Q: The target is an ASCH domain-containing protein from Bacillota, possibly just one domain of it, and the binder is a 76-residue minibinder.

Target sequence: MESTVKVLSLKEPWASLIAFGPKRIETRSWRTRYRGPLYIHASAARPSRSDPHIRELSELLPGREPACGLILCRCLLTGCVPMDEEFLSSMTDPTERLCGEYAPGRFAWLLGDVQVLSEPVPAKGRLGIWTFTLPDSQL

Starting design: NNKEELLKQIRQIKARIKYLAKKFKNKKIRKKKKKEAKELIKQVKQQIKAGEDLEEILGMLREFLEELKEMLRRHN

Folding the sequences together gives this model.
Amino acid sequence: MESTVKVLSLKEPWASLIAFGPKRIETRSWRTRYRGPLYIHASAARPSRSDPHIRELSELLPGREPACGLILCRCLLTGCVPMDEEFLSSMTDPTERLCGEYAPGRFAWLLGDVQVLSEPVPAKGRLGIWTFTLPDSQL
Amino acid sequence: NNKEELLKQIRQIKARIKYLAKKFKNKKIRKKKKKEAKELIKQVKQQIKAGEDLEEILGMLREFLEELKEMLRRHN
């Protein structure tokens, strides 16, 4: 039996920061009405080691190599909050701010219940929230 | 009426993406970006048929377009 799941692609190291690190808010320039299980996919793009921001983020993932091209974890998309003045003034967690882009007109996608897959699943990424069919033996 | 306006904007952005993907001077990058654009357009068609939120689709397309413009600036 196979299951259709919802997947969101992020570049490394942001995908690993959700699966293995402290990131629980995904920031996007667009909103979603979807709520429920969401699988996190690390896209094929390799991170630039010369980028100081990438290096700073990588310190939150000691000893880990980029996991490009793999579905890493399942989480729960519980909310999608516009970044208005009230949100931006109250969201002061420096780790989340390091792991995302916080600015007026953007959206905070709230993630919880992160469960790392026992075996990562190879997949080609797509934009937005996309559907993927997994055999139940790989869940 | 609002749906028709969103669909018009989606068509316009898809056309802009197809146009810009052809403009990379580097042949390897151009081939990769043209393939990515074709796959995205196919994905969007399927999402619209499935009744997915047009504002969400438009937002994601605008984001891809801006990334494409930035890559053109950096690689051309």

Where do they meet?

A: The site is mostly loops, with basic residues around the hydrophobic W30 and L127. The binder's second helix faces target K124, R126 and L127, while the following loop and third helix cover target S29 to R33. All structures and binding effects here are computed, with no experimental measurements behind them.

Q: Each round is compared with the working design, the best so far. What does the binder mutation E63Q do?

A: E63, in the third helix, hydrogen-bonds to target S29 and W30. With glutamine, predicted affinity is lower, so E63 stays. Q63 keeps only the bond to W30, and binder M60 loses its contact with that tryptophan. An amide may be a poorer partner for this loop than a carboxylate.

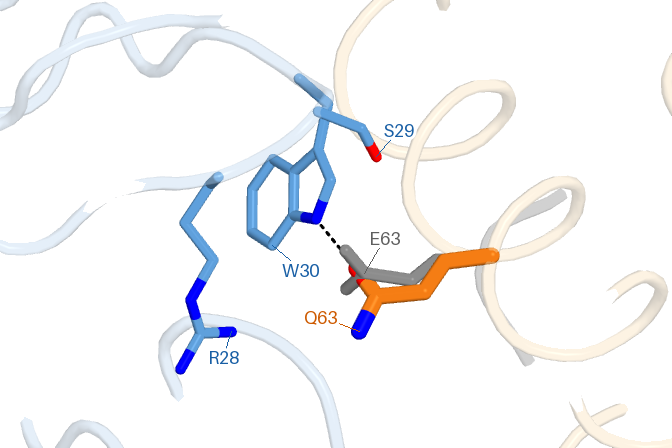
E63Q beside target R28, S29 and W30, with the old side chain gray, the new one orange and target residues blue. These views use one predicted model apiece and draw its polar contacts as dashes; the description keeps to bonds found in a majority of the models.

Q: What about D53E with F64M?

A: Binder D53, in the loop, forms a salt bridge with target R33, and F64, in the third helix, rests against target L127. The variant is expected to be a much weaker binder and is dropped. It has no reliable placement on the target. The longer acid or the lost ring could be responsible.

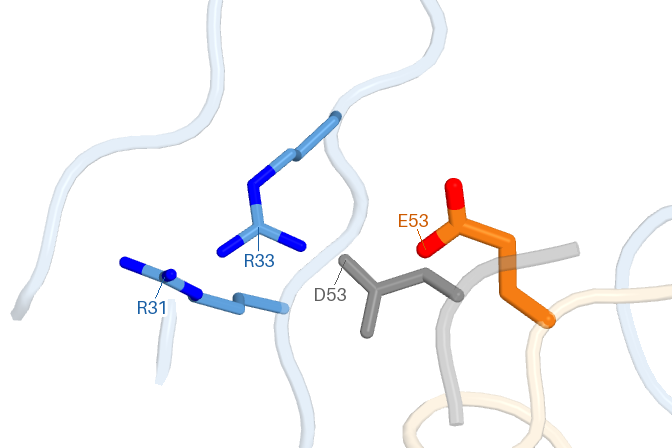
D53E with target R31 and R33.

Q: And A15K with K69R?

A: These sit in the binder's first and third helices, and neither touches the target consistently. Predicted affinity is about the same, and the starting design stays. The new side chains also find no lasting partner, which probably explains why they matter so little.

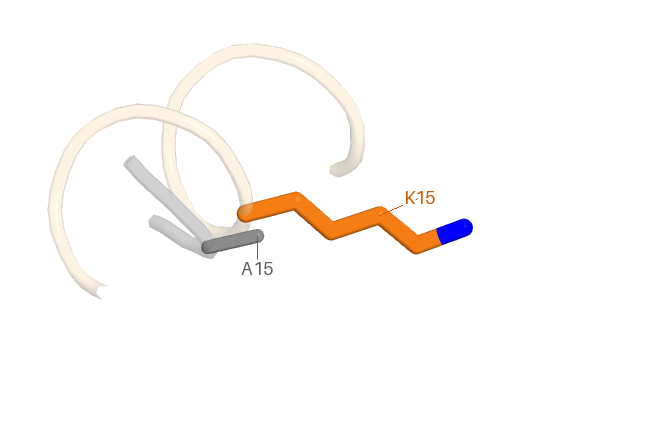
A15K, with no target residue near enough to be drawn.

Q: What happens with E56Y?

A: E56, early in the third helix, lies against target W30 and T32 and hydrogen-bonds to T32. The modelled interaction gets much weaker, and the mutation is discarded. No dependable binding geometry emerges. Tyrosine removes the carboxylate that bonded to T32, and its ring may also be hard to accommodate.

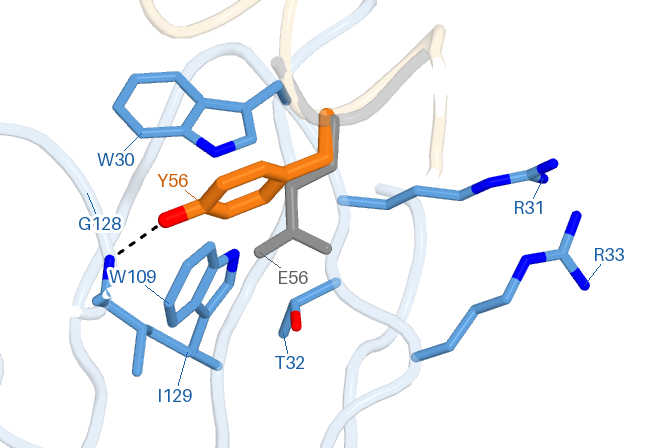
E56Y amid target residues including W30, T32 and W109.

Q: How does M60L fare?

A: M60, a turn further along, nestles against target W30, L127 and G128, linking both parts of the site. Leucine is expected to reduce affinity sharply and is not kept. The resulting complex is too uncertain to read contacts from. Leucine is still hydrophobic, so its shorter, branched shape is the likelier problem.

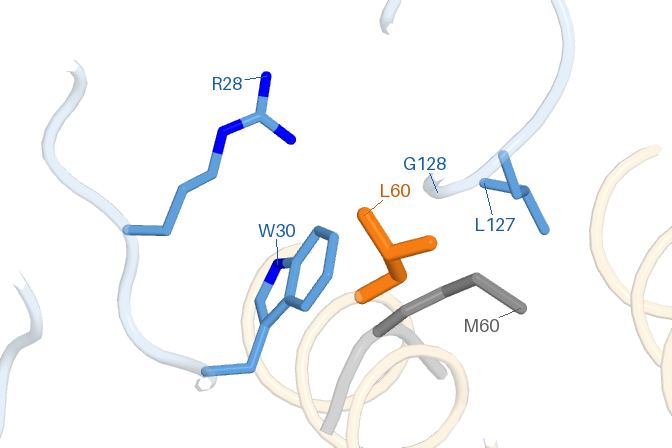
M60L with target R28, W30, L127 and G128.

Q: Back at position 56, what does E56R do?

A: It replaces the same glutamate that touches target W30 and bonds to T32. Predicted affinity is far lower, so E56 remains. The binder cannot be placed with confidence. Losing the carboxylate is common to this and tyrosine, and a positive charge near target R31 and R33 may add repulsion.

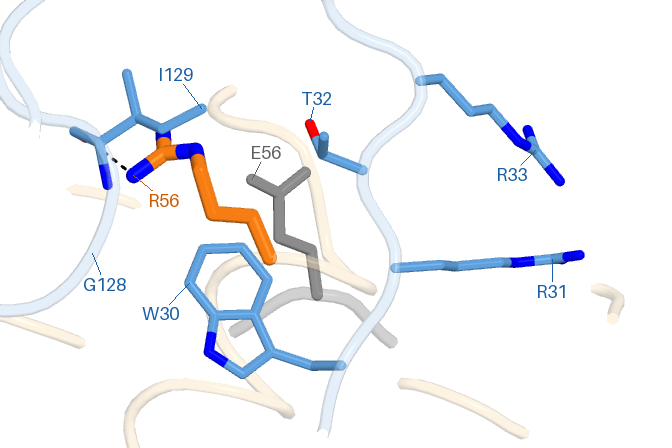
E56R near target W30, R31, T32 and R33.

Q: What about D53I together with E55P?

A: Binder D53 pairs with target R33, and E55, near the start of the third helix, with target R31. The modelled interaction gets far weaker, and neither mutation is kept. There is no trustworthy pose to inspect, but both acids are gone and proline might disturb the helix. This round cannot separate those effects.

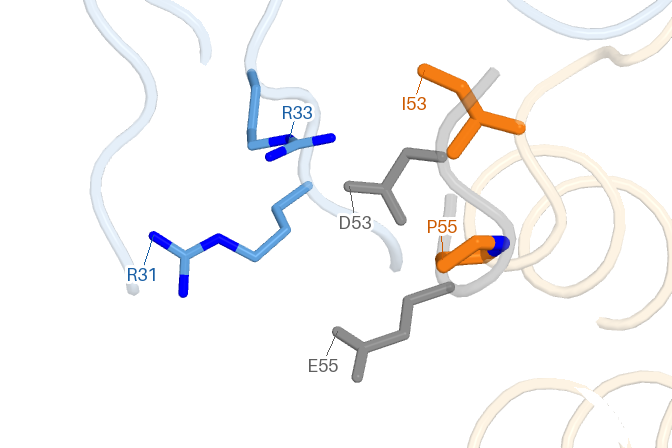
D53I and E55P with target R31 and R33.

Q: And E63V?

A: This replaces the glutamate bonded to target S29 and W30. The variant is expected to be a much weaker binder and is set aside. Its position on the target is unresolved. Valine's side chain cannot hydrogen-bond and suits helices poorly, which may be why it costs more than glutamine.

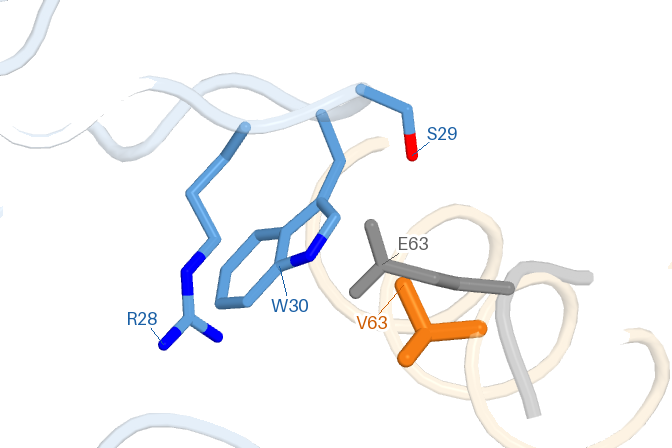
E63V beside target R28, S29 and W30.

Q: What comes of F64W with L72V?

A: Both are in the third helix, where F64 leans on target L127 and L72 has no regular contact with the target. The pair is expected to enhance affinity, and both enter the working design. W64 still meets L127, while V72 has no steady partner. A broader ring may cover the leucine better, but the contacts show no clear cause, and neither mutation can be credited alone.

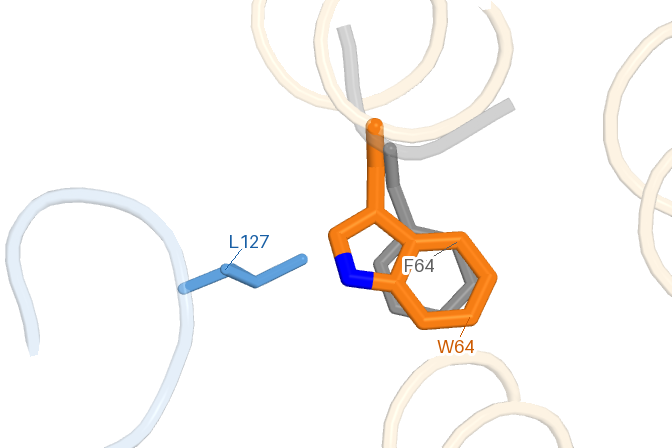
F64W with target L127.

Q: On that background, what does E56A do?

A: E56 still touches target W30 and bonds to T32. With alanine, predicted affinity is much lower, and the glutamate stays. Again no reliable complex emerges. Since a small, helix-friendly residue fares as badly as tyrosine and arginine, the likely issue is the loss of glutamate's own interactions more than crowding.

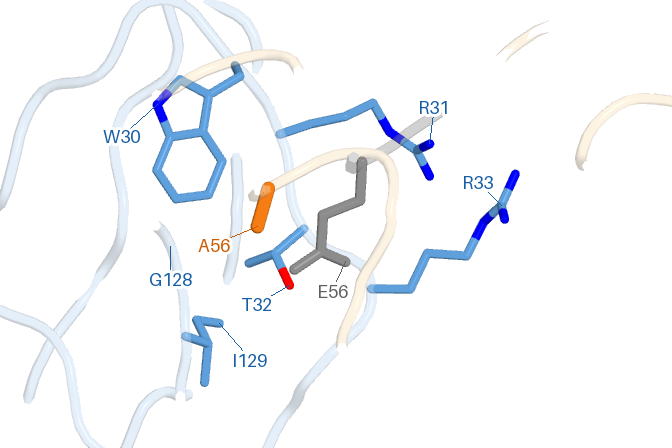
E56A near target W30, R31, T32 and R33.

Q: How about E39D with D53K?

A: Binder E39, in the second helix, forms a salt bridge with target K124 in the starting design but only grazes it now. D53 still pairs with target R33. These mutations are expected to reduce affinity greatly and are dropped. The placement is uncertain. Lysine facing R33 would plausibly be repelled, though the shorter acid at 39 may contribute.

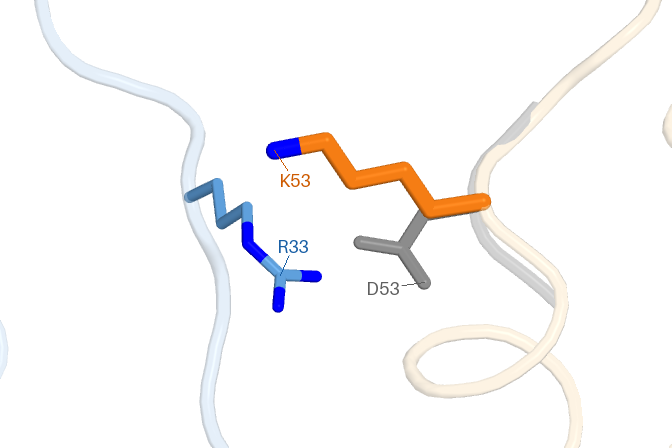
D53K near target R33, with the variant laid onto the earlier design's pose.

Q: What does M60K do?

A: M60 lies against target W30, L127 and G128. The modelled interaction gets much weaker, so lysine is not adopted. K60 reaches the same residues, but binder Q43 loses its hydrogen bond to the L127 backbone, and binder E63 no longer rests on W30. Partly burying a positive charge in a basic site is probably costly and may unsettle nearby contacts.

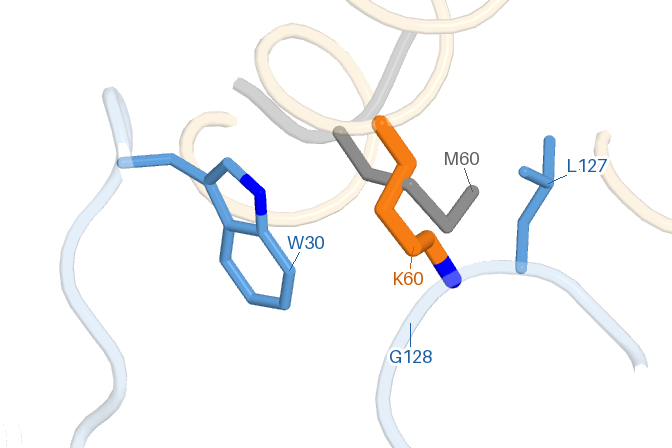
M60K with target W30, L127 and G128.

Q: And Q47K?

A: Q47, in the second helix, only brushes target I129. This variant is expected to be a stronger binder, and K47 joins the working design. The lysine hydrogen-bonds to the backbone of target L127 and I129 and lies against L127. Its longer reach probably brings the amino group to backbone carbonyls, which can welcome a positive charge even on a basic surface.

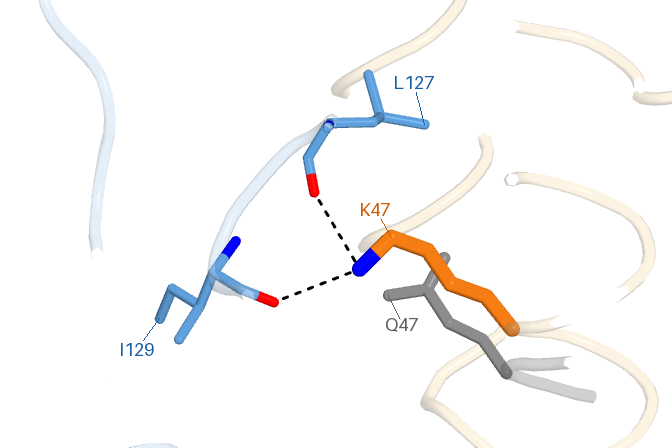
Q47K with target L127 and I129.

Q: What happens with M60Q?

A: The methionine again starts out touching target W30, L127 and G128. Predicted affinity is much higher, and Q60 is carried forward. It touches the same residues, while binder E63 loses its bond to target S29, so the contacts do not explain the gain. One reading that also fits leucine and lysine is that this spot prefers an uncharged side chain with a slender stem, and that a polar tip suits the nearby backbone.

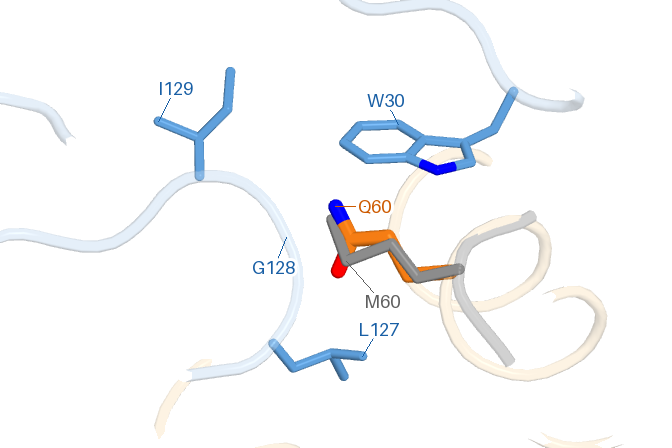
M60Q with target W30, L127, G128 and I129.

Q: What about Q43I with D53N?

A: Q43, in the second helix, lies along target R126 and bonds to the L127 backbone, while D53 pairs with target R33. The modelled interaction gets far weaker, and both mutations are rejected. I43 still touches R126 but lacks the hydrogen bond, and N53 hardly reaches R33. Binder E55 also loses its salt bridge to target R31, although W64 regains a contact with L127 that the working design lacks. The lost polar links are the likely cause, but their shares are unknown.

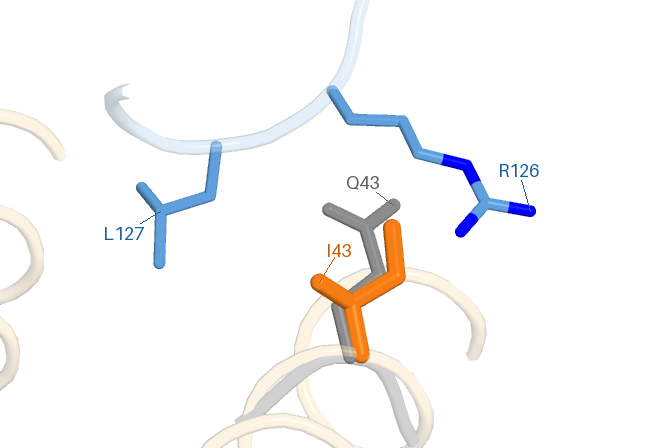
Q43I with target R126 and L127.

Q: And E63R?

A: In the working design, E63 forms a salt bridge with target R28 and both bonds to and rests on W30. Arginine is expected to reduce affinity severely, so E63 stays. No convincing pose is found. Repulsion from R28 is plausible, and together with glutamine and valine this suggests that the position needs an acid.

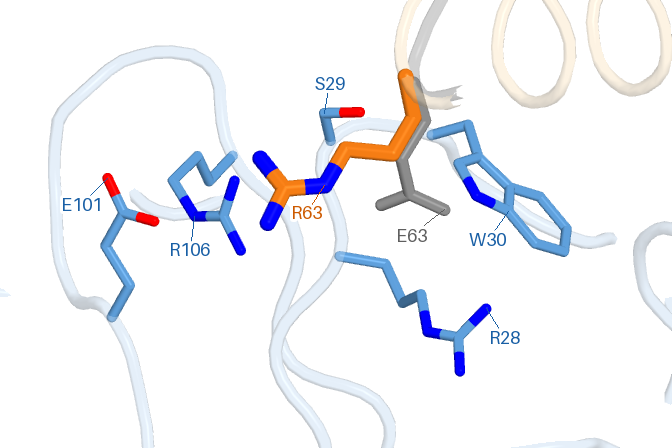
E63R amid target residues including R28, S29 and W30.

Q: Which design comes out best overall?

A: The one carrying Q47K, M60Q, F64W and L72V. It is expected to be a much stronger binder than the starting design, and its interface is predicted with confidence.

Final design: NNKEELLKQIRQIKARIKYLAKKFKNKKIRKKKKKEAKELIKQVKQKIKAGEDLEEILGQLREWLEELKEMVRRHN

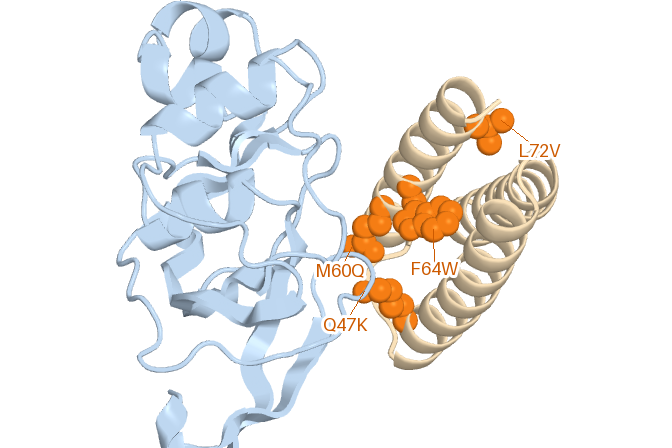
The whole final complex, with the target pale blue, the binder pale orange and side chains that differ from the start as orange spheres.

Q: So what does this target want from a binder?

A: The predictions favor acids along the target stretch from R28 to R33: binder E63 at R28 and W30, E56 at T32, E55 at R31 and D53 at R33. The case is firmest for E56 and E63, since D53 and E55 change only alongside other mutations. Between target W30 and L127, they favor neutral glutamine at binder position 60.

Along the other target loop, they favor side chains that hydrogen-bond to its backbone, namely binder K47 and probably Q43. Around these, binder E39 pairs with K124, Q46 bonds to R126 and L40 gives L127 a hydrophobic partner. W64 and V72 are supported only as a pair, and neither is a steady contact in the final complex.

The predictions argue against removing or reversing the acids that face R28 to R33, and against leucine or lysine at 60. Positive charge is favored at 47, where it reaches target backbone, but disfavored at 56, 60 and 63.